The binder covers a patch of strands and loops on a bacterial UPF0033 domain-containing protein, where acidic side chains lie among leucines, a threonine and an arginine. The binder is a nanobody, numbered sequentially along its chain. All structures and binding outcomes here are computed, not measured.

Target: MAETVDARGLSCPQPVINAHKKMKETGSGTFEVLVDTATSRDNVTRMATREGWNAEVREEGEDILLVLKK

Starting nanobody: QVQLQESGGGLVQAGDSLRLSCAASGRTDIIKSVGWFRQAPGKEREFVAGILLRYGVTHYADFVKGRFTISRDNVKNTVYLQMNSLKPEDTAVYYCAAGKKYLKYWLESEFDYWGQGTQVTVSS

Predicted complex (target, then binder):
């Protein structure tokens, strides 16, 4: 099971900071980020792409699940 | 409907460990979040730990400080609370609660179903 970073309910820039920290800890592979705003989705996705990670967006009820893979 | 049954409580000495279980039955497919609360005599019920069932994401109250671990077995529809390094102040009735949403704040009002509670008593 891929690990999940729960970044819901956090103010900018905390979702990006938390996701980026997990990327550095993981190095490569797959992990997920759960966000609750389009802004967080877009910002985490943009950061992930800049860091060479693929980002897939999935709807999860009221939330948004980002699947990050490198 | 969903029913929750706690088990694993008992009397132990300070420093001991206990594992509580919360078994869910009925419409378990609708449960997204499970949490543990506790209530000591004369005190308000307080959040202990919670888990998002699909993702395995966990949350803990500050007083836990790494002593307790919440986990789940999705095959058995059971959530566990491993309680290590128990102290007399951990003495309380422990309640399992379940919610139909992936909770963010773990407030009592966000939970839809509650168990009857299991007594944990820690003597010095």
């Amino acid at each position: 099971m891929a690990e999940t970073v729960d970044a819901r309910g956090l103010s900018c820039p905390q979702p990006v900071i938390n996701a980026h920290k997990k990327m550095k800890e993981t190095g490569s592979g797959t992990f997920e980020v759960l966000v609750d705003t389009a802004t967080s989705r877009d910002n985490v996705t943009r950061m992930a792409t800049r860091e060479g990670w693929n980002a897939e967006v999935r709807e999860e009820g009221e939330d948004i699940l980002l699947v990050l893979k490198k | 409907q969903v029913q929750l049954q706690e088990s694993g409580g008992g009397l132990v000495q300070a420093g001991d460990s206990l594992r509580l279980s919360c078994a869910a039955s009925g419409r378990t497919d609708i449960i997204k979040s499970v949490g543990w609360f506790r209530q000591a005599p004369g005190k308000e019920r307080e959040f202990v730990a919670g888990i998002l069932l699909r993702y395995g994401v966990t949350h803990y109250a500050d007083f836990v400080k790494g002593r307790f671990t919440i986990s789940r077995d999705n095959v058995k529809n059971t959530v566990y609370l491993q309680m290590n390094s128990l102290k007399p102040e951990d003495t309380a009735v422990y309640y399992c609660a379940a919610g139909k949403k992936y909770l963010k704040y773990w407030l009592e009002s966000e939970f839809d179903y509650w168990g009857q509670g299991t007594q944990v008593t820690v003597s010095s």

In the starting model, the nanobody's CDR2 loop meets target T4, D6, L34, E60 and L65, while CDR3 meets R8, D36 and E60. Each mutant carries a substitution in the nanobody and is compared with the parent sequence, the best design so far.

## Mutant 1

Problem: Predict the direction in which L103->S, in CDR3, shifts affinity.

Solution: Upward; predicted affinity rises. Both residues hydrogen-bond to target R8 through the backbone, so leucine's bulk may be unnecessary. Nanobody K104 gains packing on target G9, while nanobody V57 loses it on target D6. S103 joins the parent sequence.

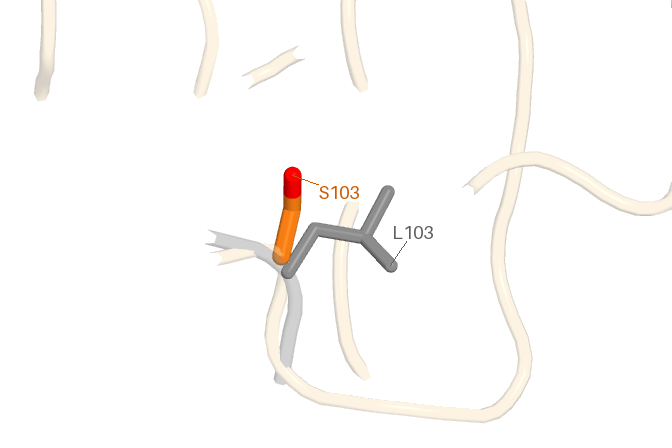
L103->S is shown without nearby target residues, in the scheme used throughout: old side chain gray, new one orange, target blue. Here and below, any dashes link polar atoms that lie close in one sampled model; some don't hold up in repeat predictions, and the text doesn't count them.

## Mutant 2

Problem: Would adopting Y55->D, in CDR2, improve the parent sequence?

Solution: No, it is a large predicted setback. Y55 rests against target T4, L34, E60 and L65 and hydrogen-bonds to E60. Aspartate yields no reliable pose, plausibly because it removes the ring and brings negative charge near E60.

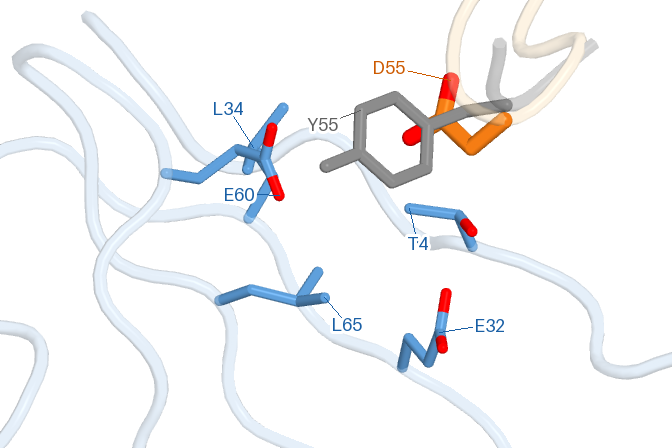
Y55->D is overlaid on the parent pose beside target T4, E32, L34, E60 and L65.

## Mutant 3

Problem: What happens to binding when CDR2 carries L52->T?

Solution: Predicted binding deteriorates sharply. L52 only grazes target D6, R8 and L34, yet the shorter, more polar threonine leaves the complex without a convincing arrangement. Such light contacts do not explain the loss.

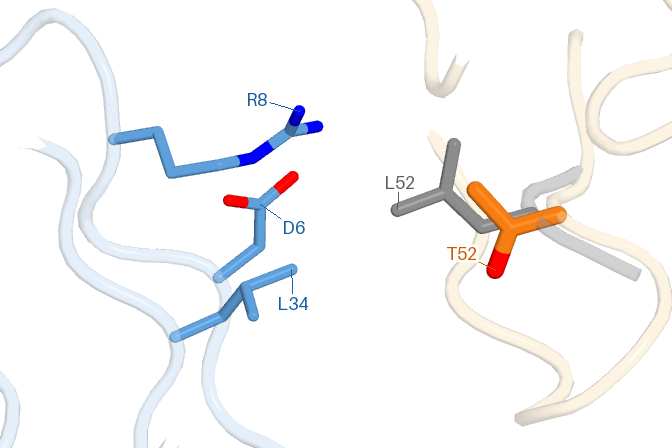
L52->T is overlaid on the parent pose beside target D6, R8 and L34.

## Mutant 4

Problem: Is binding preserved, improved or reduced following Y55->R?

Solution: Greatly reduced, in the prediction. Arginine could in principle pair with target E60, but no dependable pose emerges. A flexible, charged chain seems a poor substitute for a ring lying against the target's leucines.

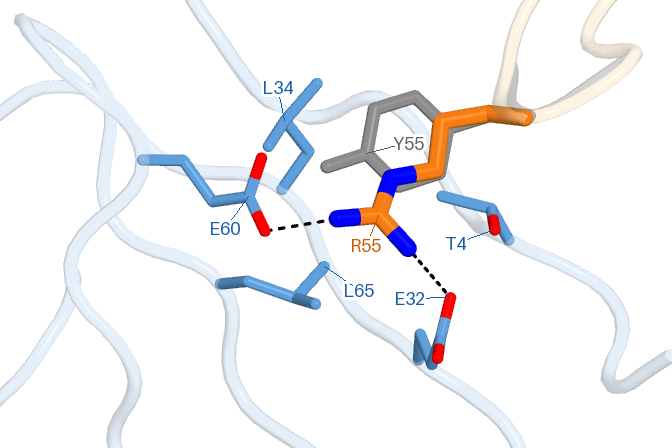
Y55->R is shown with target T4, E32, L34, E60 and L65.

## Mutant 5

Problem: Sort L52->G into a bin: stronger binder, weaker binder or no change.

Solution: A much weaker predicted binder, with no trustworthy placement. Glycine removes the side chain and loosens the backbone, so leucine may be needed to fill space or steady CDR2.

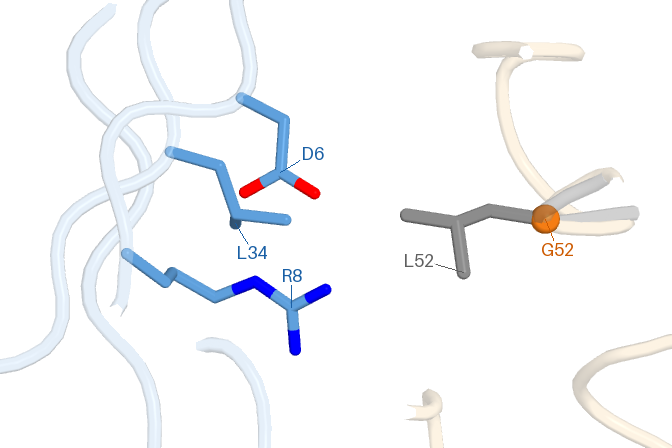
L52->G is overlaid on the parent pose beside target D6, R8 and L34.

## Mutant 6

Problem: Should V57->N, in CDR2, be avoided?

Solution: Not necessarily; it is predicted to be about neutral. Valine packs against target T4, whereas asparagine hydrogen-bonds to that residue's backbone. The polar contact apparently offsets the lost packing. The parent sequence keeps V57.

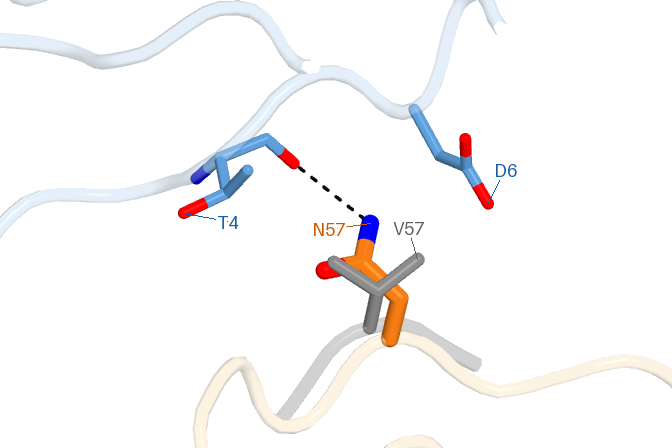
V57->N is shown with target T4 and D6.

## Mutant 7

Problem: Which way does L52->Y shift affinity?

Solution: Downward; predicted affinity drops steeply, and the binding pose becomes uncertain. Extra bulk does not turn leucine's glancing contacts into firm ones, perhaps because the space is too tight for a ring.

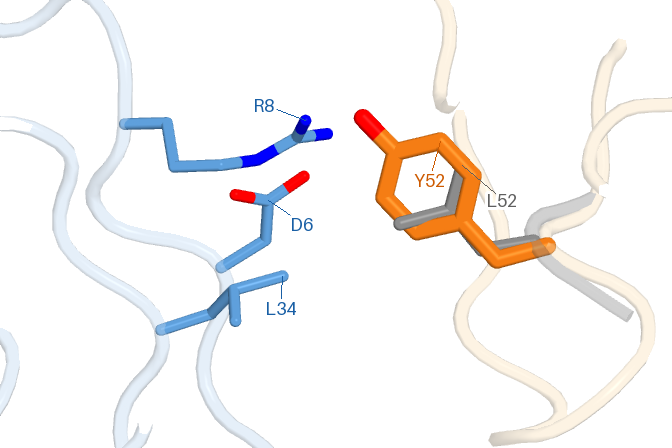
L52->Y is overlaid on the parent pose beside target D6, R8 and L34.

## Mutant 8

Problem: Would switching to L52->S improve the design?

Solution: No, the model indicates a major setback. Serine might offer a hydrogen bond to target D6 or R8, but no credible complex results. As with threonine, a small hydroxyl group seems unable to replace leucine's nonpolar volume.

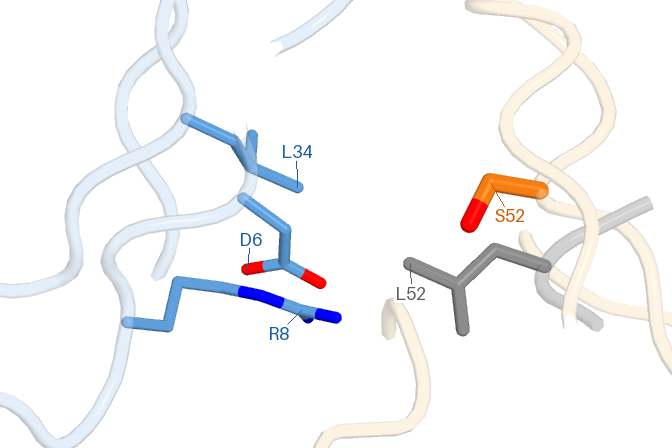
L52->S is overlaid on the parent pose beside target D6, R8 and L34.

## Mutant 9

Problem: What happens to binding when the nanobody carries S103->R?

Solution: Predicted binding deteriorates severely. The parent sequence has a backbone hydrogen bond from this position to target R8, while the mutant has no reliable pose. Arginine's size, or its charge near R8, may disturb the loop.

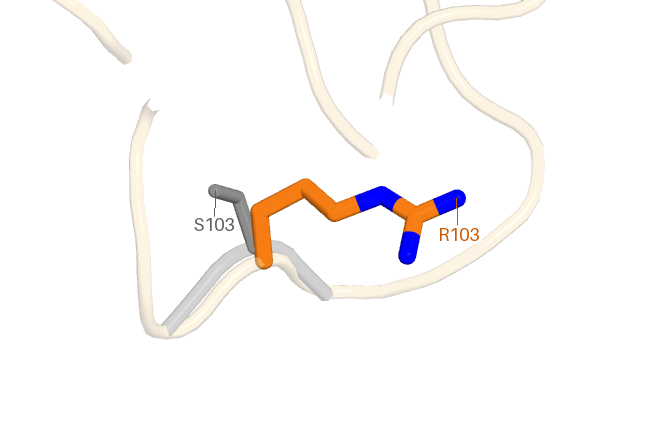
S103->R is shown with no target residue close enough to draw.

## Mutant 10

Problem: Does Y55->Q preserve, improve or reduce binding?

Solution: It greatly reduces predicted binding, leaving the pose unresolved. Glutamine can donate a hydrogen bond, as tyrosine does to target E60, but lacks a broad, flat face. Hydrogen-bonding ability alone appears insufficient.

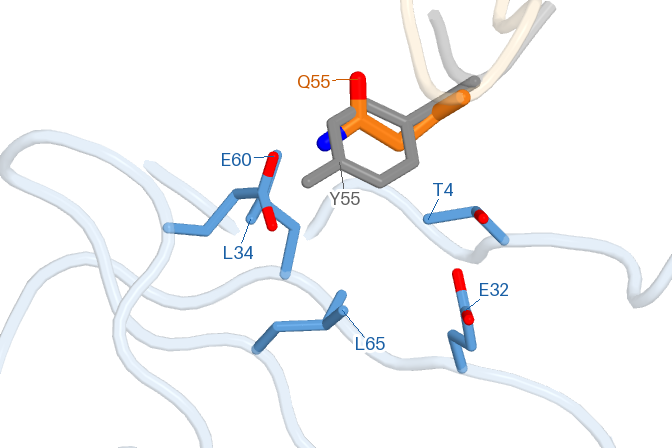
Y55->Q is shown with target T4, E32, L34, E60 and L65.

## Mutant 11

Problem: Does Y55->H give a stronger binder, a weaker binder or no change?

Solution: Essentially no predicted change. Histidine keeps the packing on target T4 and L34 and the hydrogen bond to E60, though it no longer packs against E60 or L65. This suggests that a ring able to hydrogen-bond is what matters. Y55 stays.

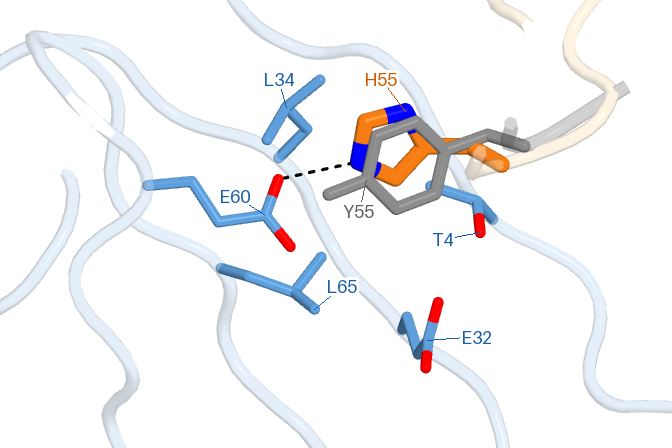
Y55->H is shown with target T4, E32, L34, E60 and L65.

## Mutant 12

Problem: Should S103->Y be avoided?

Solution: Yes, predicted binding drops. The backbone bond to target R8 survives, and nanobody V57 regains target D6, but nanobody K104 stops packing on target G9 and D36. Serine now outperforms leucine, arginine and tyrosine, suggesting that a small residue here helps seat K104.

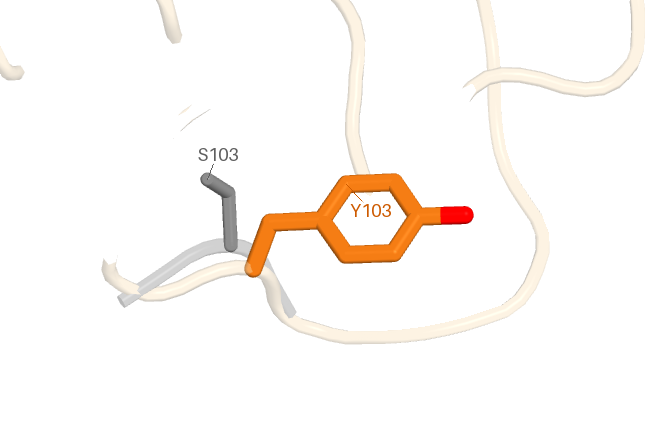
S103->Y is shown with no target residue close enough to draw.

## Mutant 13

Problem: Predict the direction in which L52->E moves affinity.

Solution: Far downward, by prediction, with no dependable pose. Glutamate might attract target R8, but would also approach acidic D6 and nonpolar L34. Since smaller, larger and charged replacements all fare badly, leucine's shape and hydrophobicity probably matter together.

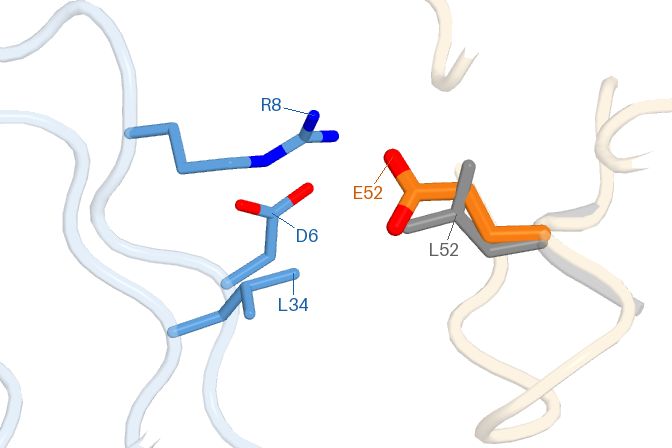
L52->E is overlaid on the parent pose beside target D6, R8 and L34.

## Mutant 14

Problem: Would V57->S improve on the parent sequence?

Solution: No, it is a predicted setback. Serine merely brushes target T4 and D6, with neither valine's packing nor asparagine's hydrogen bond. Nanobody Y55 also stops packing on target E60, and nanobody K101 loses a salt bridge to target E62.

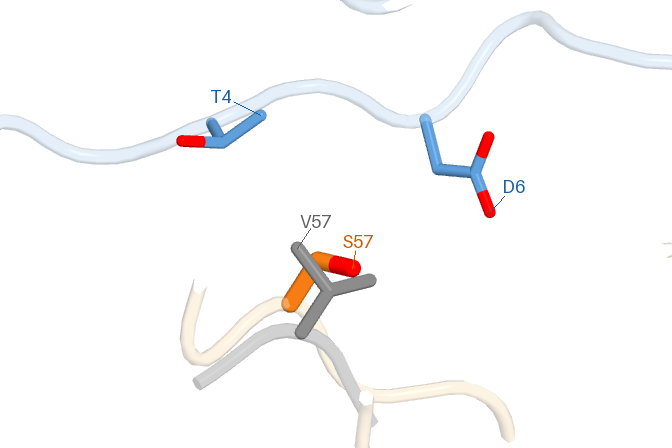
V57->S is shown with target T4 and D6.

## Mutant 15

Problem: What does V57->I do to binding?

Solution: Predicted binding deteriorates. Isoleucine, one carbon larger, keeps the packing on target T4 and also reaches D6. The contacts do not account for the decline, though nonpolar bulk beside an aspartate may be unhelpful.

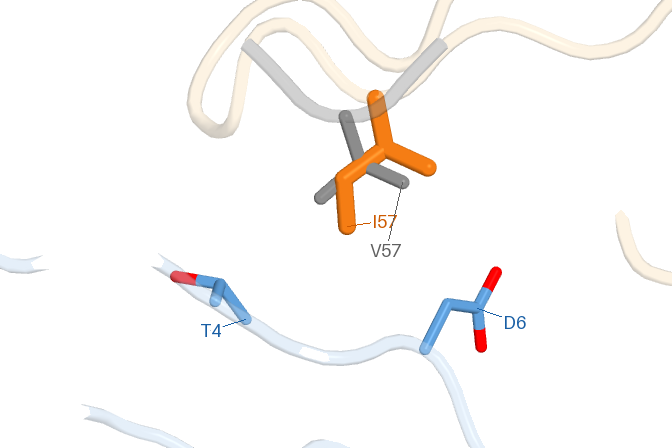
V57->I is shown with target T4 and D6.

## Mutant 16

Problem: Is binding preserved, improved or reduced following R54->K, in CDR2?

Solution: Improved, according to the model. Both residues form a salt bridge with target E60, so the contacts leave the gain unexplained. Lysine's compact charged tip may simply fit better. K54 joins S103 in the parent sequence.

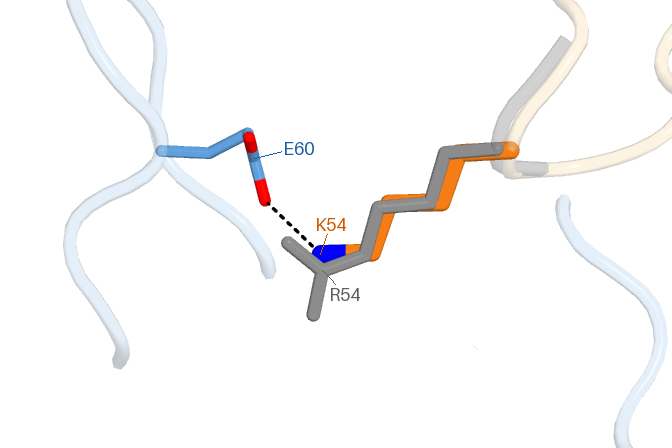
R54->K is shown with target E60.

## Mutant 17

Problem: Classify V57->L as a stronger binder, a weaker binder or no change.

Solution: A far weaker predicted binder. Like isoleucine, leucine packs on target D6 as well as T4, and nanobody Y102 now loses its packing on target E60. A larger nonpolar side chain may nudge the nanobody out of position.

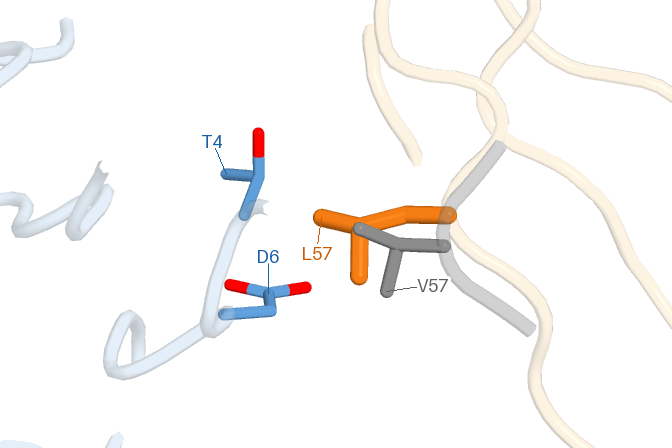
V57->L is shown with target T4 and D6.

## Mutant 18

Problem: Should Y102->L, in CDR3, be avoided?

Solution: No, it boosts predicted binding. Leucine retains the backbone hydrogen bond to target R8 and the packing on E60. The ring and hydroxyl thus seem dispensable, although unchanged contacts cannot explain the gain. L102 is carried forward.

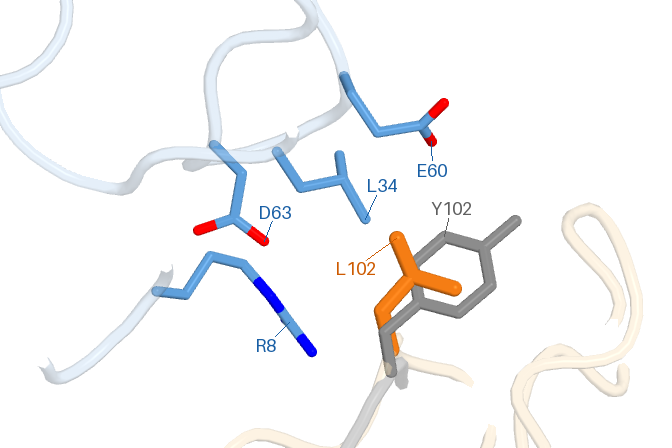
Y102->L is shown with target R8, L34, E60 and D63.

## What the target wants

The best design combines R54->K + Y102->L + L103->S. It has a confidently modelled interface and is predicted to bind far better than the starting nanobody.

Final nanobody: QVQLQESGGGLVQAGDSLRLSCAASGRTDIIKSVGWFRQAPGKEREFVAGILLKYGVTHYADFVKGRFTISRDNVKNTVYLQMNSLKPEDTAVYYCAAGKKLSKYWLESEFDYWGQGTQVTVSS

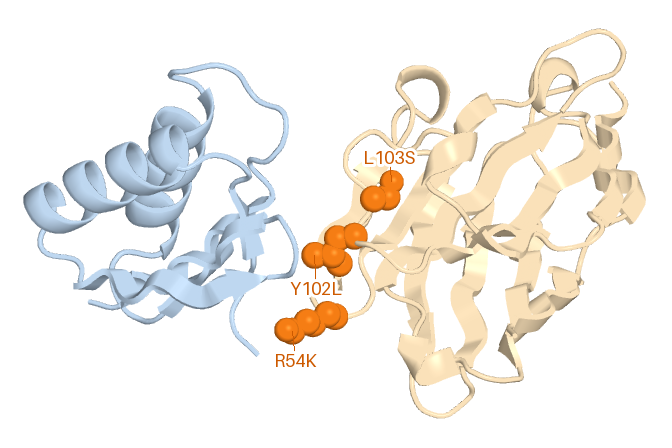
The final complex shows the target in pale blue, the nanobody in pale orange and the substituted side chains as orange spheres.

In CDR2, the predictions favor leucine at 52, lysine at 54 to pair with target E60, and a hydrogen-bonding ring, tyrosine or histidine, at 55 against T4, L34 and E60. Position 57 suits valine or asparagine facing target T4. Nanobody H59, never varied, packs against and hydrogen-bonds to target D6.

In CDR3, they favor leucine at 102 and a small serine at 103, both holding target R8 through backbone hydrogen bonds. Two unvaried nanobody residues complete the interface: K104 packs on target R8, G9 and D36 and forms a salt bridge with D36, and Y105 rests on G9.

The predictions argue against replacing L52, removing the ring at 55, placing bulky residues at 103, or using serine, isoleucine or leucine at 57.